# Substitutions in a minibinder against a DUF1904 family protein

The target is a DUF1904 family protein from Odoribacteraceae.

Target sequence: MPFFKFHFVEASRMAGVSRRMADRLQETIGCPREHIVFELIHSSVVEDVTIKSGNDWPYVEVDYFERPPEVQHEVAKVIYECLMAAGYQNSDVYFRYLTPENYYENGACLK

Starting minibinder: GIIRVKAQVTENASVTVTKDEDGTVTMQPDINVAAYENDLQEHADVVDAVFDTAEKLQAELRAQ

Predicted starting complex, target first:
């Protein structure tokens, strides 16, 4: 069950790349397609005396059950390439690992 | 040397595929997203076409 949280990505741009990104991520991770869900995180940036709604350098948080490094490199590459297709030439991606002991589905621990 | 191939997929969408001296093959899409802001299905179809084209070019450059 991977979770993808996109910061500073516009909804219409994400929608335009989401089908291709989901297909490539499913192929890379090897999970059911319904497990691939993209969440958009909206925030404002305060820079000196300027308030901006958005940023041209999005960052992506990936929370998933750990995969081998070669799979993780490919996941990061897929996200980067698809964000370029969405018009974002720069982006950051980082990973946090879920564990069965800390994951509950409908109140039940995965173990 | 470095080999760089650019493909124009639509008037508003292209991709550049590069083979570096170490044999690494990368792709860089360039899509004018404003051109598709009012038609998300067309945007998704163009994205697919861009990546399909890029994958074909990457395979060709890797075979050299």
């Amino acid at each position: 069950m991977p979770f993808f949280k996109f910061h500073f990505v516009e909804a219409s741009r994400m929608a335009g790349v989401s089908r291709r990104m989901a297909d490539r991520l499913q192929e890379t991770i090897g999970c059911p397609r319904e497990h691939i869900v993209f969440e958009l995180i909206h925030s404002s940036v305060v820079e000196d005396v300027t308030i901006k709604s958005g940023n041209d350098w999005p960052y992506v948080e990936v929370d998933y059950f750990e995969r081998p490094p070669e799979v993780q490199h490919e996941v990061a590459k897929v996200i980067y390439e698809c964000l370029m297709a969405a018009g974002y030439q720069n982006s950051d991606v980082y990973f946090r690992y879920l564990t069965p002991e800390n994951y509950y589905e409908n109140g039940a621990c995965l173990k | 040397g470095i080999i760089r191939v650019k493909a124009q997929v639509t008037e508003n969408a292209s991709v550049t595929v590069t083979k570096d001296e170490d044999g690494t093959v990368t792709m860089q899409p360039d899509i004018n997203v404003a051109a598709y802001e009012n038609d998300l299905q067309e945007h998704a179809d163009v994205v697919d076409a861009v990546f399909d084209t890029a994958e074909k070019l990457q395979a060709e450059l890797r075979a050299q």

All structures and binding effects here are computed rather than measured, and they may be mistaken.

## Round 1: Q41E

Gln41, in the binder's helix, only grazes the target's Arg19. With glutamate in its place, the design ranks worse than the starting parent, which is kept.

Glu41 lies against the target's Ala15, and the backbones of binder residues 38, 40 and 41 hydrogen-bond to Ser12. Binder Asn38 also bonds to Arg13. Meanwhile, binder Gln28 loses its hydrogen bond to Gln89 and Val33 leaves Ala86. The binder seems to settle differently, giving up more than it gains.

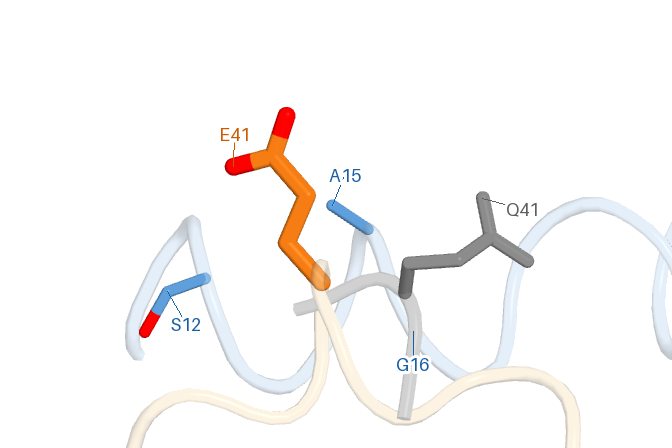
Q41E near target Ser12, Ala15 and Gly16, with the old binder laid onto the new pose, the old side chain gray, the new one orange and target residues blue. Dashes in these pictures mark polar contacts in a single prediction; the text counts only contacts that most of the models share.

## Round 2: P29Y + D45E

Pro29, in the binder's third strand, rests on the target's Met84 and Ala85, while helix residue Asp45 forms a salt bridge with Arg19. Predicted binding is greatly reduced, and the pair is dropped.

Tyr29 lies against Glu81 and Met84, with a backbone hydrogen bond to Gln89, but Glu45 finds no lasting partner. Binder His43 and Val47 gain contact with Ala85, while Gln28 leaves Met84 and Leu40 leaves Ala15. This rearrangement may be the cost, though neither substitution can be blamed alone.

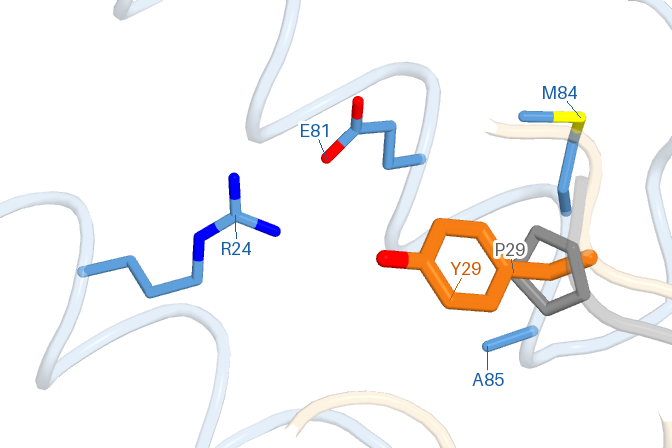
P29Y with target Arg24, Glu81, Met84 and Ala85.

## Round 3: Q41R + D48S

Both positions are in the binder's helix: Gln41 brushes the target's Arg19, and Asp48 forms salt bridges with Arg19 and Arg20. The variant ranks far below the parent and is discarded.

Its placement on the target is too uncertain to assign contacts. Removing a carboxylate and adding a positive charge beside these arginines could each be unfavorable.

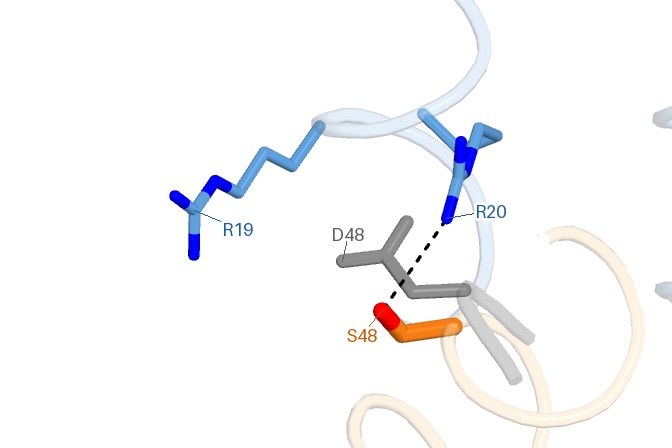
D48S with target Arg19 and Arg20.

## Round 4: Q28R

Gln28, in the third strand, lies on the target's Met84 and hydrogen-bonds to Gln89. Arginine here reduces predicted binding, so the parent stands.

Arg28 keeps the Met84 contact but bonds to Tyr80 instead. Farther away, binder Leu40 moves from Ser12 and Ala15 to Arg13 and Ala86, Val33 loses Ala86, and the Gln41 backbone bonds to Ser12. This distant shift resembles that of round 1 and may matter more than the local exchange.

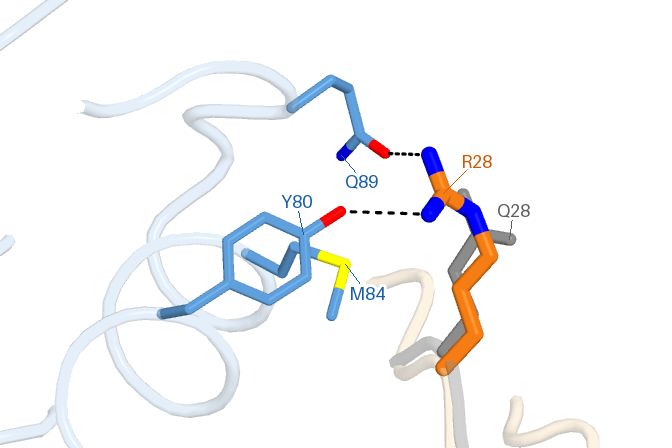
Q28R with target Tyr80, Met84 and Gln89.

## Round 5: V33K

Val33, in a binder loop, sits against the target's Arg13 and Ala86. The lysine variant ranks worse and is not retained.

Lys33 still touches Arg13, but now brings a positive charge close to it and no longer touches Ala86. Binder Gln28 also loses Met84, and Leu40 loses Ser12. Repulsion and poorer nonpolar packing are the likely causes.

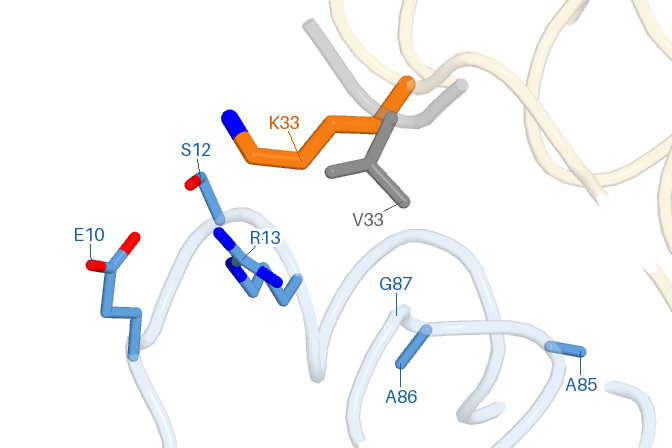
V33K with target Glu10, Arg13, Ala85 and Ala86.

## Round 6: V47F

Helix residue Val47 fits against the target's Val17 and Arg20. With phenylalanine, predicted binding falls sharply, and the starting design remains the parent.

No reliable bound arrangement emerges. Both side chains are hydrophobic, so size and shape are the probable problem: the ring may not fit where the binder's helix lies close to the target.

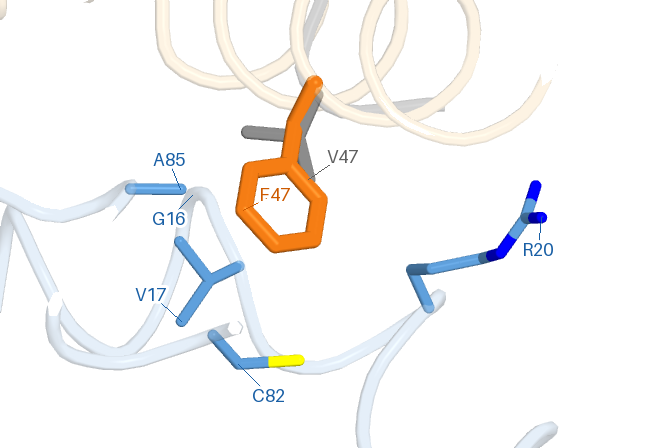
V47F with target Gly16, Val17, Arg20, Cys82 and Ala85.

## Round 7: Q41E + H43Y

In the binder's helix, Gln41 skims the target's Arg19 and His43 rests on Gly16. Together the substitutions improve predicted binding, and this design becomes the parent.

Tyr43 covers both Gly16 and Arg13 and hydrogen-bonds to the backbone of Ala85, while Glu41 makes no persistent contact. Glycine leaves room for a ring to lie close, and tyrosine's hydroxyl can reach a backbone carbonyl beyond it. Since Q41E alone ranks worse, the gain appears to need the tyrosine, although the two may cooperate.

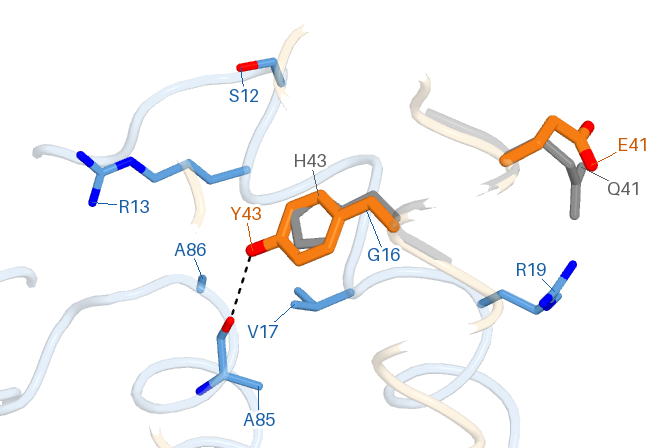
H43Y and Q41E with target Arg13, Gly16, Arg19 and Ala85.

## Round 8: Q28R

In the new parent, strand residue Gln28 still touches the target's Met84 and bonds to Gln89. This time arginine leaves predicted binding essentially unchanged, and it is not adopted.

Arg28 stays on Met84 and hydrogen-bonds to both Tyr80 and Gln89, without the distant shifts of round 4. The new parent may hold its position more firmly. Even so, an extra hydrogen bond brings no evident benefit.

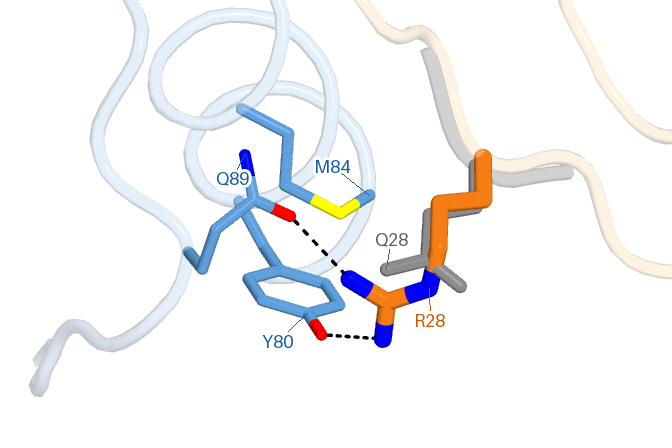
Q28R with target Tyr80, Met84 and Gln89.

## Round 9: E41Q + K56E

Neither Glu41 nor Lys56, both in the binder's helix, has a consistent partner on the target. Restoring Gln41 while reversing the charge at 56 ranks much worse, so the parent is unchanged.

Gln41 again only grazes the target's Arg19, and Glu56 makes no lasting contact. The contacts do not explain the drop, and the two effects cannot be separated.

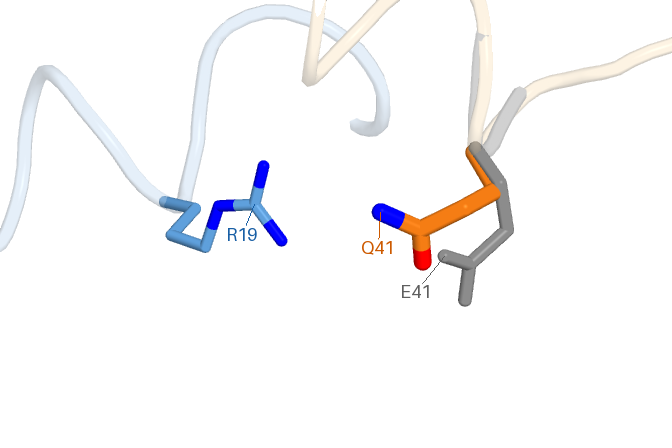
E41Q with target Arg19.

## Round 10: R4E

Arg4 lies in the binder's first strand and makes no sustained contact with the target. The glutamate variant ranks better and takes over as the parent.

Glu4 is also away from the target, so no direct interaction accounts for the gain. A more negative binder might suit this arginine-rich site, or the substitution might favor the binder's own fold.

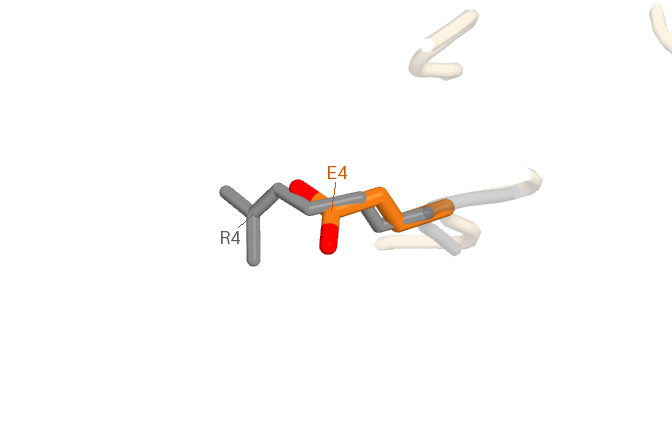
R4E, with no target residue near enough to be drawn.

## Round 11: D45E

Helix residue Asp45 forms a salt bridge with the target's Arg19. Lengthening it to glutamate makes little difference to predicted binding, and aspartate stays.

Glu45 keeps the charge but hardly reaches Arg19. This particular bridge seems dispensable, perhaps because binder Asp48 engages the same arginine.

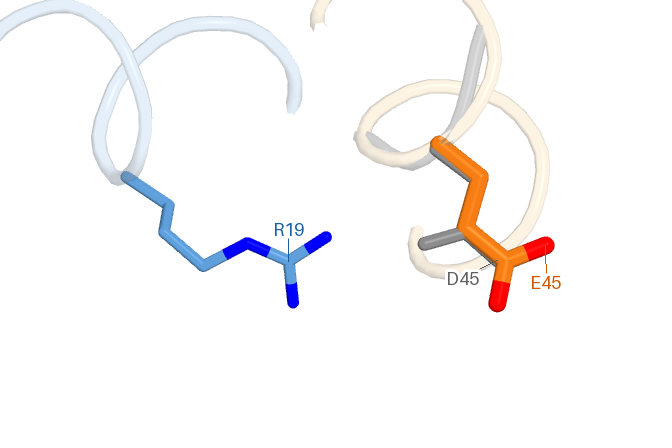
D45E with target Arg19.

## Round 12: A44W + D48Q

In the binder's helix, Ala44 lightly touches the target's Gly16 and Arg19, and Asp48 pairs with Arg19 and Arg20. Predicted binding is severely reduced, and neither substitution is kept.

The complex cannot be modelled with confidence. Tryptophan may crowd the narrow space over Gly16, and glutamine cannot form salt bridges. As in round 3, Asp48 is lost alongside another change, so its importance is suggested but not isolated.

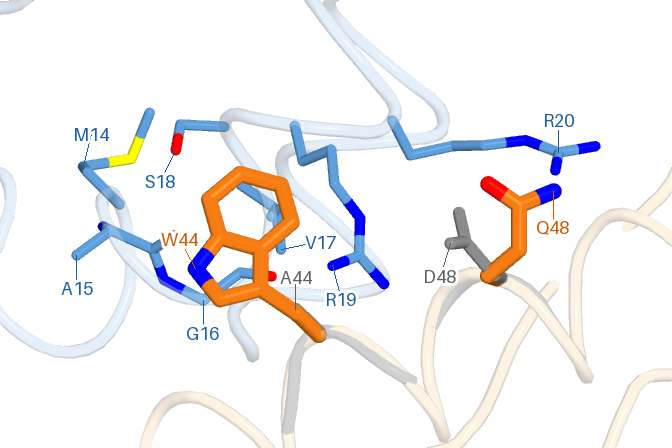
A44W and D48Q, laid onto the parent's pose, with target Ala15, Gly16, Arg19 and Arg20.

## Round 13: Q28E

Strand residue Gln28 touches the target's Met84 and hydrogen-bonds to Gln89. The glutamate variant ranks about level with the parent, which is retained.

Glu28 loses the hydrogen bond but still lies on Met84. Glutamine, arginine and glutamate all offer methylene groups for this packing, which may explain why charge matters little here in the Tyr43 designs.

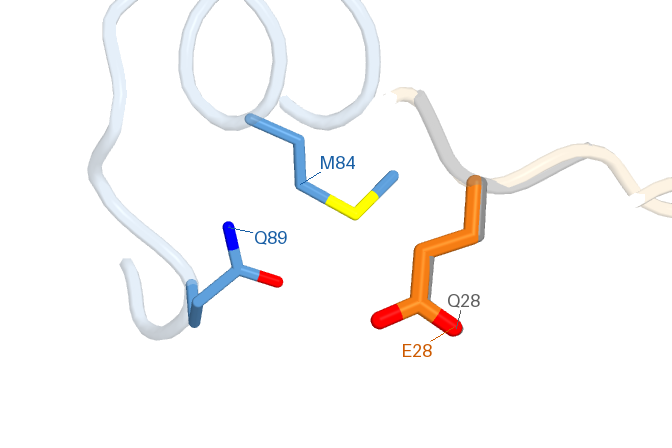
Q28E with target Met84 and Gln89.

## Round 14: Y43F + E55A

Binder Tyr43 covers the target's Arg13 and Gly16 and bonds to the Ala85 backbone. Farther along the helix, Glu55 forms a salt bridge with Arg20. The double substitution lowers predicted binding and is set aside.

Phe43 preserves the ring packing but has no hydroxyl for the hydrogen bond, and Ala55 loses touch with the target. Either missing polar interaction, or both, could be responsible.

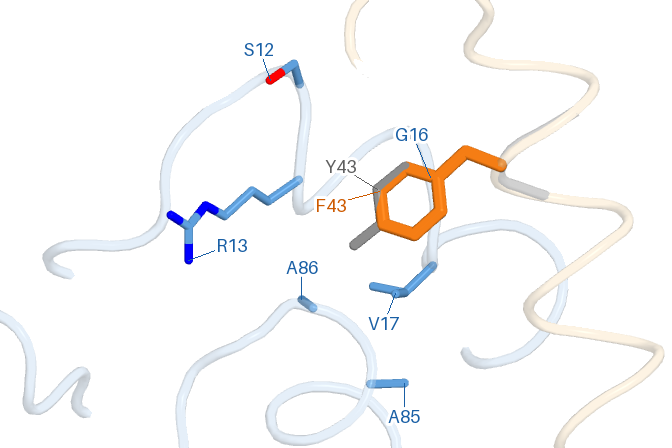
Y43F with target Arg13, Gly16 and Ala85.

## Round 15: P29Y

Pro29, in the third strand, sits on the target's Met84 and Ala85. With tyrosine, the ranking is about the same, and proline is kept.

Tyr29 trades Ala85 for Glu81 and gains a backbone hydrogen bond to Gln89. Binder Gln28 leaves Met84, while Arg62 no longer lies near the like-charged Lys77 of the target. Gains and losses apparently balance. Each substitution from round 2 is thus tolerated singly in this parent, so that earlier drop may reflect their combination or the different background.

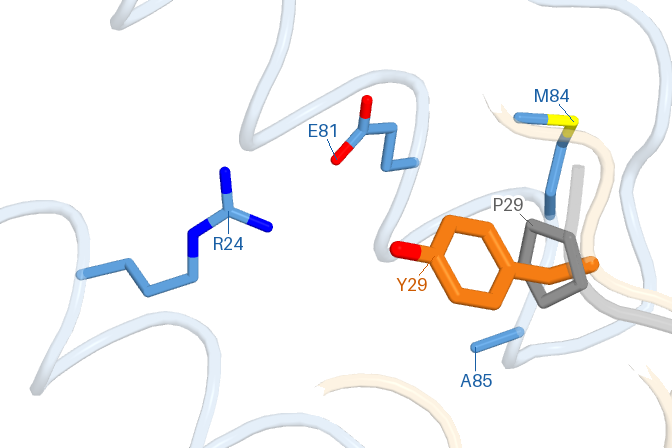
P29Y with target Arg24, Glu81, Met84 and Ala85.

## Round 16: Y43H

Helix residue Tyr43 spans the target's Arg13 and Gly16 and hydrogen-bonds to the Ala85 backbone. Returning it to histidine ranks far worse, and tyrosine stays.

His43 now makes no stable contact, even with Gly16. This single substitution isolates position 43 and supports a major role for tyrosine in round 7, probably through its broader packing and longer reach.

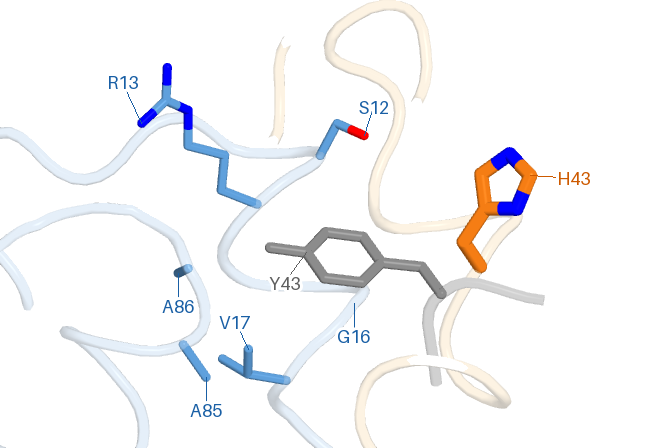
Y43H with target Arg13, Gly16 and Ala85.

## The best design

The best design comes from round 10, carries R4E + Q41E + H43Y, and ranks far better than the start.

Its sequence is: GIIEVKAQVTENASVTVTKDEDGTVTMQPDINVAAYENDLEEYADVVDAVFDTAEKLQAELRAQ

Its interface is predicted with confidence. In this model, binder Glu41 forms a salt bridge with the target's Arg19, a contact not consistently seen in earlier rounds.

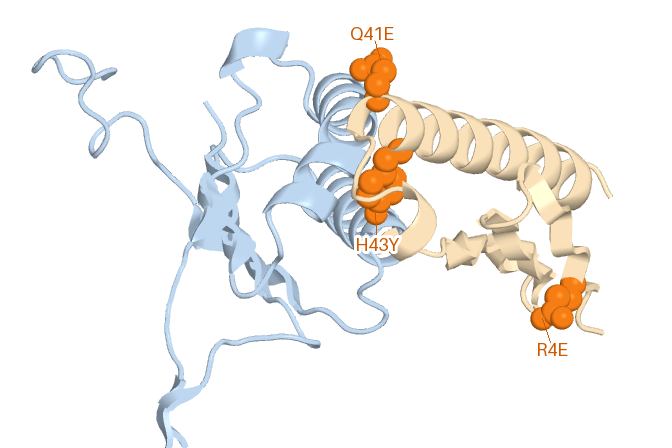
The whole final complex, with the target pale blue, the binder pale orange and the side chains that differ from the start as orange spheres.

## What this target wants from a binder

The predictions favor close packing against two helical stretches of the target, Ser12 to Arg24 and Lys77 to Ala86. The clearest preferences are tyrosine at binder position 43, linking Arg13 and Gly16 to the Ala85 backbone, and compact nonpolar side chains at 33 and 47. Binder Phe51 spans both stretches, with Met27, Ile31 and Leu40 adding nonpolar contact, but these positions are untested.

The target's Arg19 and Arg20 appear to favor acidic partners, supplied by binder positions 41, 45, 48, 52 and 55. Asp48 reaches both and is prudent to keep, while the bridge from 45 seems expendable. Glu41 belongs with Tyr43, since it ranks worse alone. Away from the interface, glutamate is favored over arginine at position 4, for uncertain reasons.

With Tyr43 present, positions 28 and 29 near the target's Met84 tolerate the substitutions tried, without predicted gain. The predictions argue against a bulky ring at 47, lysine at 33 and histidine at 43. Less certainly, because they occur only in pairs, they also disfavor arginine at 41, tryptophan at 44 and loss of the charge at 48.